Biochemist: A phenylalanine sits in a loop at this site on the target, cutinase. How does the minibinder meet it?

The target: MGGLRAREAVQNKAKREAVQEKAKRASSVSSITENGVTSKAACQPLTFIFARGTTEMGNMGSVVGPPVASALASLTNNQVVVQGVDYPASVEGNAELGASGGPTMASLVKQAISQCPNTTVVLGGYSQGAMVVHYAANQLSSGQVKAAVLFGDPLKAQSVGKLSSSAVKEFCAVGDPVCENGFNVMAHLTYGSDAQSAAQFLVQAAGVSS

The starting binder: STEEILKRLEEKLEEFVEENKDSKELQEFGKELREEIDEFKKLLKESPDDEDLIQLLISFSIAFLDFMFWKVIQVRSQ

Predicted complex (target, then binder):
């Protein structure tokens, strides 16, 4: 591959992603740490609980969690409670298929419903965090979670607990070796650009609107 | 530093390639990873203060072991 062409391709991709991230952030405010459930924030009609990817910072990370939370806040006029899952997100944790965070996510779902009986709970997960969602959903009863969005999901072929397939949206970028048989490793880093679509899916599935 | 990140990625890639000499598909995947590392090296040599490029390298390095882990699972479980 010629160095000049490859340089231009990588630089253009990085610049497009940075511009897209800036535009999404300008529509609302979000952070790498969200504790709306554990801090007992005021009840809202929607609660979003998110598991971050391997070694991401905080409990929301930066690639998917904050952009989706920001889009949800915009779509609902801030009528959403956001919670990240406090779990190790270690490289070794991939072999546990979500067990390192799943019980914590399941407990957070139950706490959100106990605190706010009229909230609709939706889940999100990126990479290892997508497996956390699968594990948590298998621990939960029908009706406790209304919908889920999963990004770069190693367990894409599996159902998410008792959710119908129409209540789950899997974002698997073309060539992403984590969620499909691919060789485009950079595809796994692009899911921030799907945040608006993911948030729209969750709002529609939950039956709430802005 | 970016130089330290790149050196660490190259070391992990060499281990991956050595451990998987028995698989043509894993050798092909190692080539893809090497091409990305080499491209980062070229771009950072030319634009060492490009913040977007530095952030992209950091994101890549965070996911790097995940790429290798899941590709091995995919290849060897078929």
């Amino acid at each position: 591959m010629g160095g000049l062409r490859a340089r231009e391709a990588v630089q253009n991709k990085a610049k497009r992603e940075a511009v897209q991230e800036k535009a999404k952030r300008a529509s609302s405010v979000s952070s790498i740490t969200e504790n709306g459930v554990t801090s007992k924030a005021a009840c809202q009609p929607l609660t979003f609980i998110f598991a971050r990817g391997t070694t991401e910072m905080g409990n929301m990370g930066s690639v998917v969690g904050p952009p989706v939370a920001s889009a949800l806040a915009s779509l609902t006029n801030n009528q959403v409670v956001v919670q990240g899952v406090d779990y190790p997100a270690s490289v070794e944790g991939n072999a546990e298929l979500g067990a390192s965070g799943g019980p914590t996510m399941a407990s957070l779902v139950k706490q959100a419903i106990s605190q706010c009986p009229n909230t609709t709970v939706v889940l999100g997960g990126y990479s290892q965090g997508a497996m956390v969602v699968h594990y948590a959903a298998n621990q939960l009863s029908s009706g406790q979670v209304k919908a889920a969005v999963l990004f770069g999901d190693p367990l894409k072929a599996q159902s998410v607990g008792k959710l119908s397939s129409s209540a789950v949206k899997e974002f698997c970028a073309v060539g992403d070796p984590v969620c499909e048989n691919g060789f485009n490793v950079m595809a796994h880093l692009t899911y921030g650009s799907d945040a608006q679509s993911a948030a729209q899916f969750l709002v529609q599935a939950a039956g709430v609107s802005s | 530093s970016t130089e330290e990140i790149l050196k660490r990625l190259e070391e992990k890639l060499e281990e991956f390639v050595e451990e998987n000499k028995d698989s043509k598909e894993l050798q092909e995947f190692g080539k893809e990873l090497r091409e990305e590392i080499d491209e980062f090296k070229k771009l950072l040599k030319e634009s060492p203060d490009d913040e977007d490029l530095i952030q992209l390298l950091i994101s890549f390095s965070i996911a790097f072991l995940d790429f290798m882990f899941w590709k091995v699972i995919q290849v060897r479980s078929q």

Structural biologist: That is target Phe183, contacted by the binder's second and third helices. All structures and outcomes here are computed rather than measured.

Biochemist: Taking the start as the running best, is F60L bad news for binding?

Structural biologist: Yes, predicted binding suffers badly. Binder Phe60, in helix 3, rests against target Val185 and Met186. Leucine gives no reliable pose, suggesting that this hydrophobic patch needs the larger, flat ring.

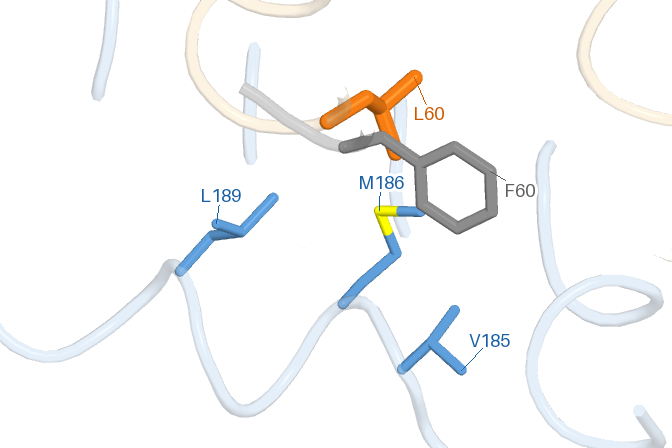
F60L near target Val185, Met186 and Leu189, with the old side chain gray, the new one orange and target residues blue. The close-ups each come from a single predicted structure, whose polar contacts are dashed; the text follows the consensus of the predictions, so the two can differ.

Biochemist: Does L56Y impair binding?

Structural biologist: Yes, severely in the prediction. Binder Leu56, a turn away, contacts target Ala14 and Met186. With tyrosine the binder's placement becomes uncertain, perhaps because the rigid ring and hydroxyl do not fit.

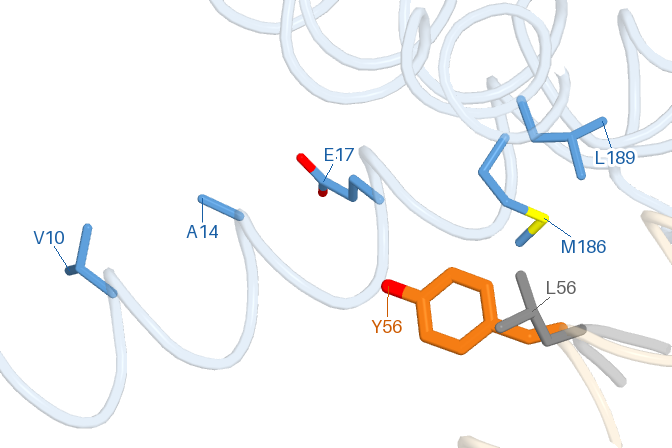
L56Y near target Ala14, Met186 and Leu189.

Biochemist: W70A would impair recognition of the target. True?

Structural biologist: True, predicted recognition is far poorer. Binder Trp70, in helix 3, hydrogen-bonds to target Asn94 and nestles against Met131, Pro154 and Val178. Alanine yields no convincing complex, probably because it leaves that pocket empty.

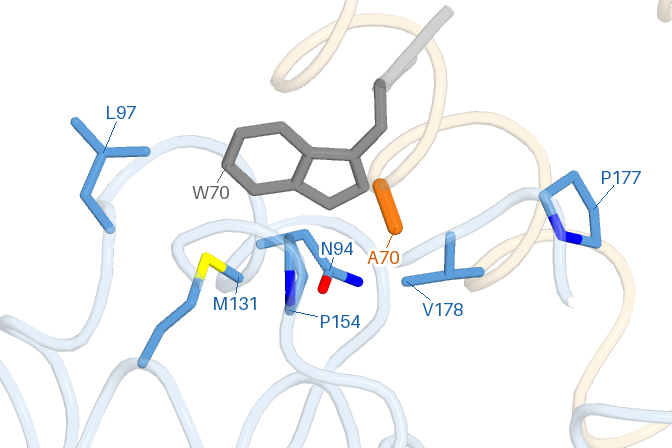
W70A among target Asn94, Met131, Pro154 and Val178.

Biochemist: What verdict would you give L53R?

Structural biologist: Unfavorable; modelled binding drops sharply. Binder Leu53, in helix 3, only grazes target Val10, yet arginine leaves no dependable pose. That faint contact does not explain the loss.

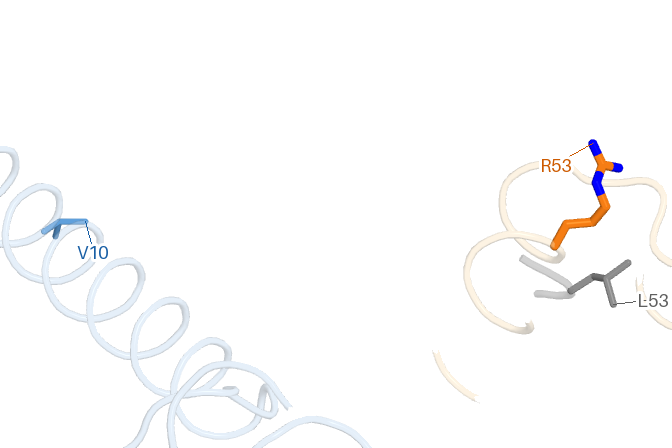
L53R beside target Val10.

Biochemist: Is binding better after F29H, or not?

Structural biologist: It is predicted to be far worse. Binder Phe29, in helix 2, lies against target Pro177, Phe183 and Val185. Histidine gives no clear docking, and may be too polar for these greasy neighbors.

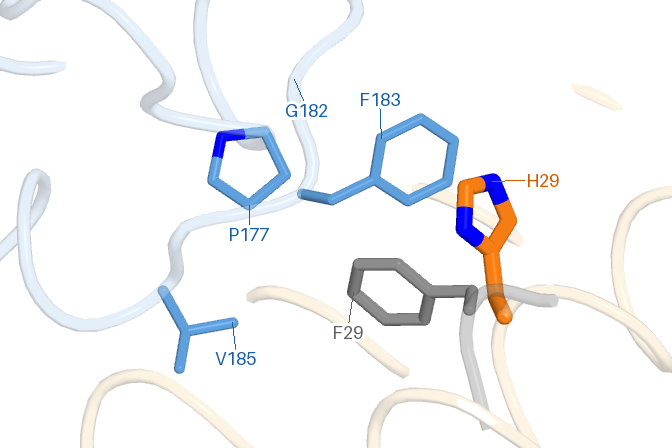
F29H near target Pro177, Phe183 and Val185.

Biochemist: Does W70S enhance affinity over the running best?

Structural biologist: No, expected affinity is greatly diminished, with no trustworthy pose. Serine can hydrogen-bond, but like alanine it presumably cannot span the pocket between target Asn94 and Val178 as tryptophan does.

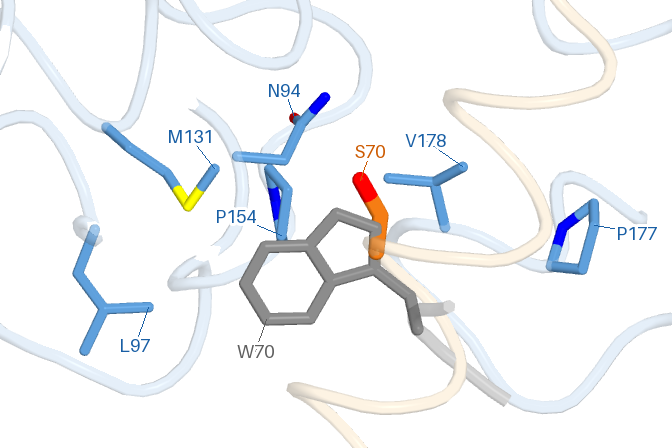
W70S among target Asn94, Met131, Pro154 and Val178.

Biochemist: Is S59D bad news for binding?

Structural biologist: No, good news: predicted binding rises. Binder Ser59, in helix 3, touches target Leu189. Aspartate keeps that contact and adds a salt bridge to target Lys22, the likely source of the gain. This becomes the running best.

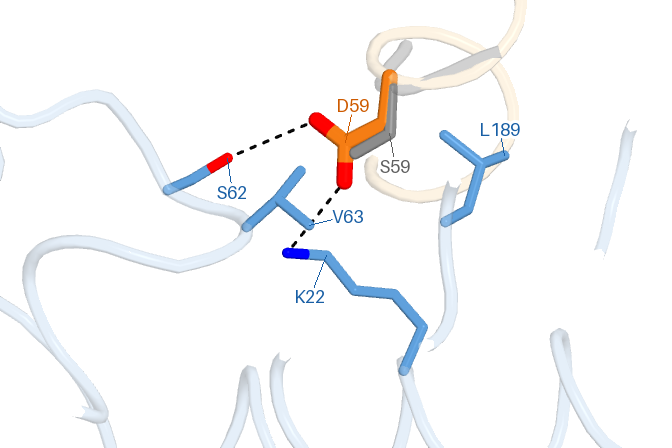
S59D near target Lys22 and Leu189, with the old binder overlaid on the new pose.

Biochemist: Does E36H impair binding?

Structural biologist: No, computed binding is about the same. Binder Glu36, in helix 2, forms a salt bridge with target Lys15 and touches Met186. Histidine trades the bridge for packing against target Val185, possibly an even exchange. Glutamate stays.

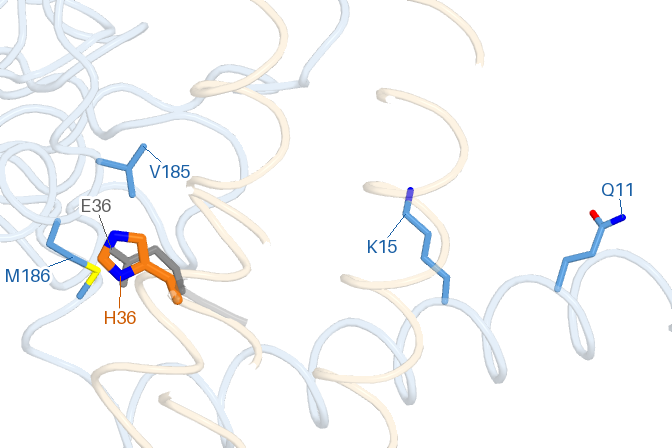
E36H near target Lys15, Val185 and Met186.

Biochemist: L53W would impair recognition. True?

Structural biologist: True, and heavily so in the model. Binder Leu53 now has no persistent target contact, and tryptophan gives no reliable pose. Since arginine also fails, leucine may support the binder's own fold, though the contacts cannot settle that.

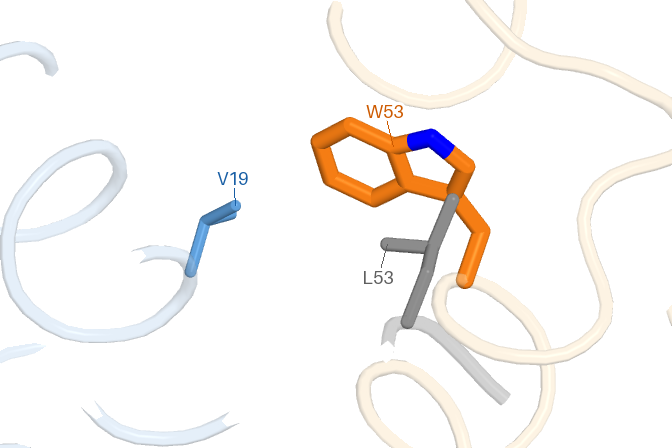
L53W beside target Val19.

Biochemist: What is your verdict on Q74R?

Structural biologist: Favorable; predicted binding goes up. Binder Gln74, late in helix 3, hydrogen-bonds to the target backbone at Pro177 and Glu180. Arginine bonds to it at Pro154, Pro177 and Val178, and lies along Cys179, Glu180 and Asn181. Its long, donor-rich side chain plausibly suits loop carbonyls. The mutation is kept alongside S59D.

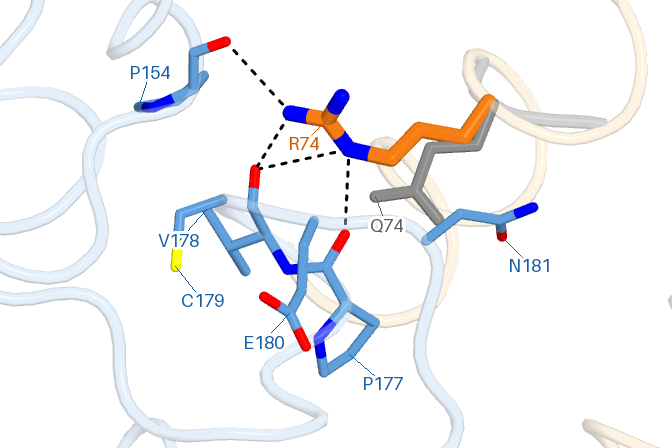
Q74R near target Pro154 and Pro177 through Asn181, with the old binder overlaid on the new pose.

Biochemist: Is binding better after E39L, or not?

Structural biologist: Not better; the prediction is essentially unchanged. Binder Glu39, in helix 2, touches target Gly3 and Ala6 and pairs with Arg7. Leucine holds none of these contacts, so they seem to contribute little. It is not adopted.

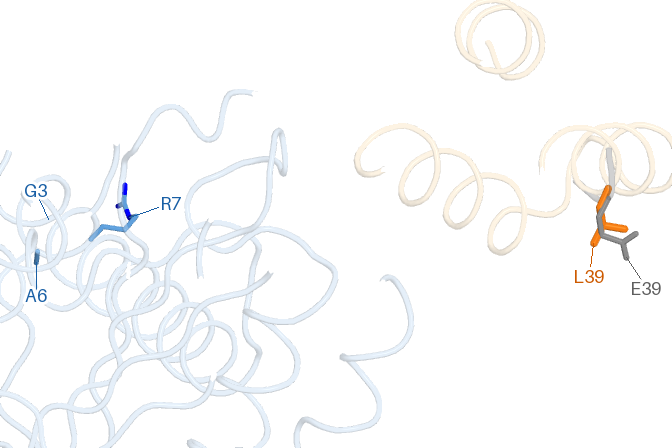
E39L near target Gly3, Ala6 and Arg7.

Biochemist: Does K71G enhance affinity over the running best?

Structural biologist: No, computed affinity falls steeply. Binder Lys71, in helix 3, hydrogen-bonds to target Asn181 and the Gly182 backbone while leaning on Phe183. Glycine loses all of this, and may also loosen the helix. Binder Trp70 and Arg74 lose their packing against target Asn94 and Asn181, respectively.

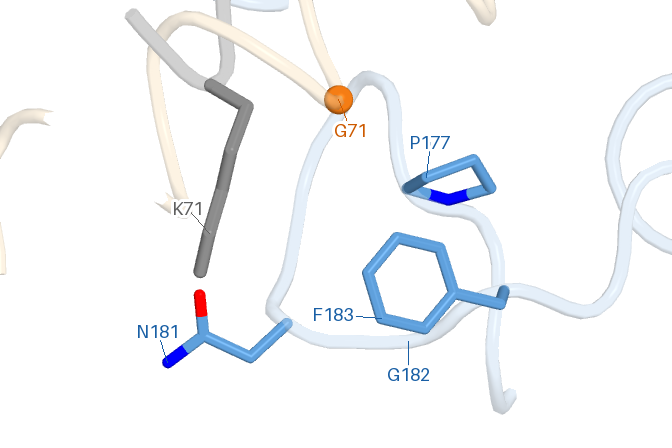
K71G near target Asn181, Gly182 and Phe183.

Biochemist: Is I62N bad news for binding?

Structural biologist: No, predicted binding rises greatly. Binder Ile62, in helix 3, only brushes target Thr54, Thr55 and Glu56. Asparagine sits against Thr55 and hydrogen-bonds to it, so an amide apparently suits this polar loop. Elsewhere, binder Gln55 gains a hydrogen bond to target Ser62 and binder Phe67 reaches target Val178, although binder Asp59 nears the like-charged target Glu56. The mutation joins the running best.

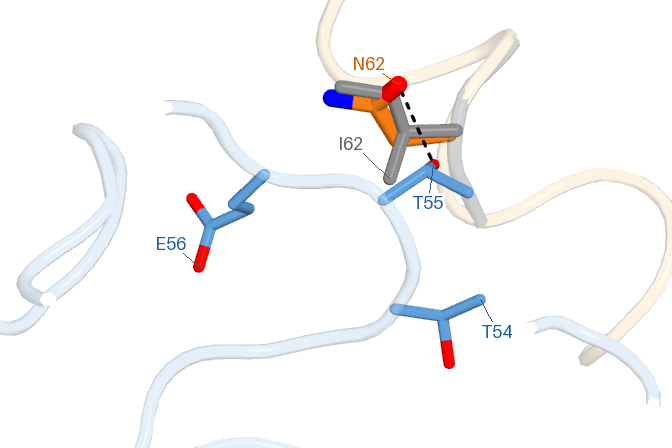
I62N near target Thr54, Thr55 and Glu56, with the old binder overlaid on the new pose.

Biochemist: Does R74G impair binding?

Structural biologist: No, modelled binding is left about intact. Arginine's network gives way to a hydrogen bond from the glycine backbone to target Asn181, and binder Lys71 engages that residue more fully, which may compensate. Arginine stays, but looks dispensable in this background despite its earlier gain.

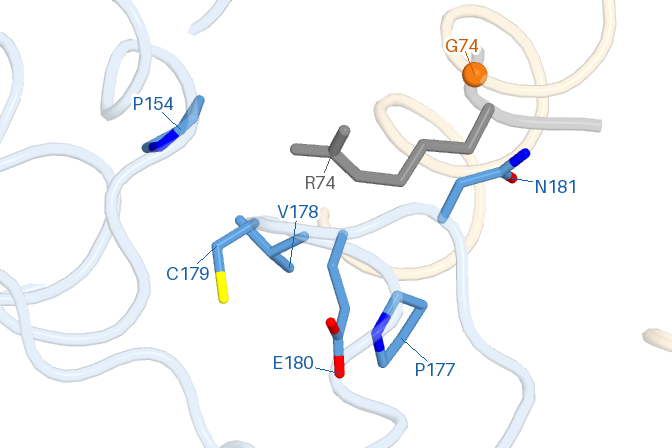
R74G near target Pro154 and Pro177 through Asn181.

Biochemist: K71Y would impair recognition. True?

Structural biologist: True, predicted recognition is weaker. Tyrosine contacts target Pro177, Gly182 and Phe183 but lacks lysine's hydrogen bonds, and binder Arg74 loses its bond to target Pro154. Together with the glycine trial, this suggests that packing replaces only part of what lysine provides.

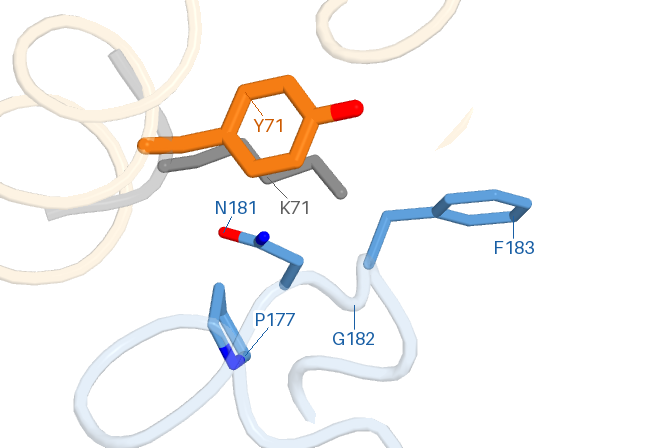
K71Y near target Pro177, Asn181, Gly182 and Phe183.

Biochemist: What verdict would you give W70F?

Structural biologist: Neutral; computed binding is roughly flat. Phenylalanine loses the hydrogen bond to target Asn94 but still touches it, along with Met131, Pro154 and Val178. Given the alanine and serine trials, filling the pocket seems to matter more than that bond. Tryptophan is retained.

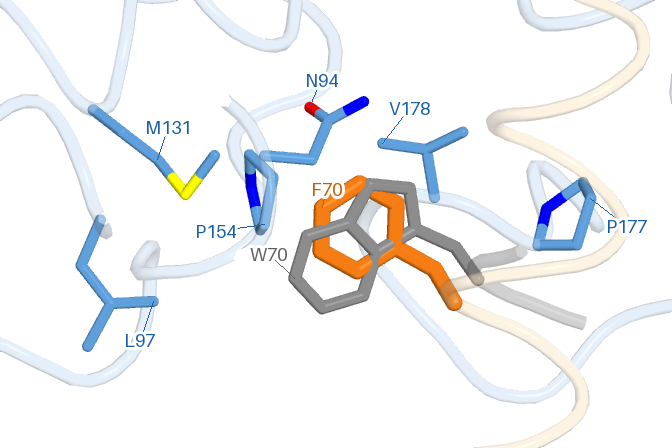
W70F among target Asn94, Met131, Pro154 and Val178.

Biochemist: Is binding better after E32V, or not?

Structural biologist: Not better; it is predicted to be comparable. Binder Glu32, in helix 2, now only skims target Phe183, and valine is similarly peripheral, brushing Phe183 and Arg7. The mutation is not carried forward.

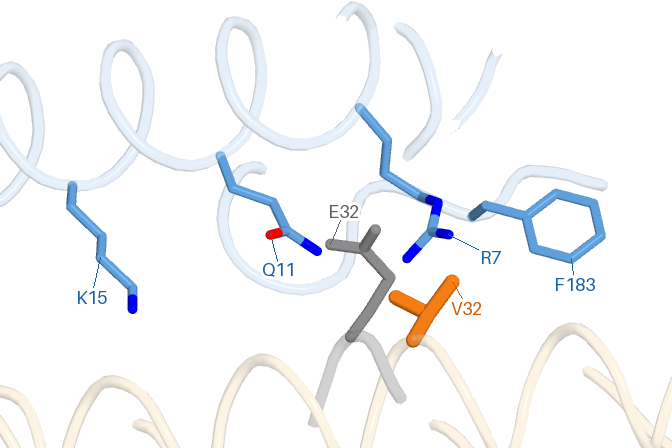
E32V near target Arg7 and Phe183.

Biochemist: Which design is best overall?

Structural biologist: S59D+I62N+Q74R, which is predicted to bind far better than the start.

Its sequence: STEEILKRLEEKLEEFVEENKDSKELQEFGKELREEIDEFKKLLKESPDDEDLIQLLIDFSNAFLDFMFWKVIRVRSQ

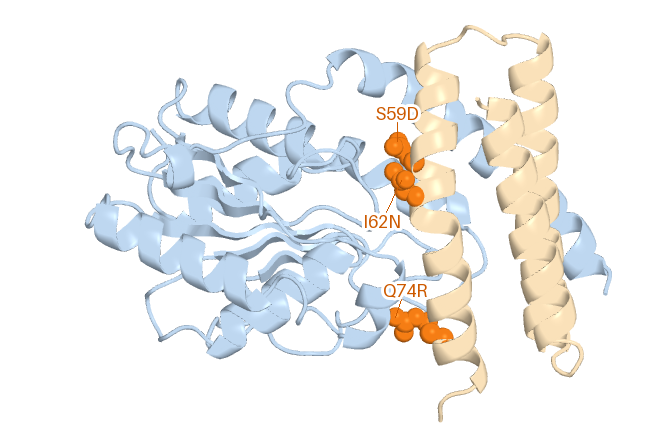
The final complex, with the target pale blue, the binder pale orange and the S59D+I62N+Q74R side chains as orange spheres.

Biochemist: So what does this target want from a binder?

Structural biologist: The predictions favor hydrophobic anchors on the binder: Phe29 against the target's Phe183 loop, Leu56 and Phe60 against target Met186 and Leu189, and a large aromatic at position 70. Around these they favor matched polar groups: Asp59 for target Lys22, Asn62 for target Thr55, and Lys71 for target Asn181 and Gly182. Binder Arg74 improves on glutamine, though glycine does about as well once Asn62 is present.

Binder positions 32, 36 and 39 tolerate the mutations tried. The predictions disfavor small residues at 70, leucine at 60, histidine at 29, tyrosine at 56, giving up lysine's hydrogen bonds at 71, and arginine or tryptophan at 53, even though that position hardly meets the target.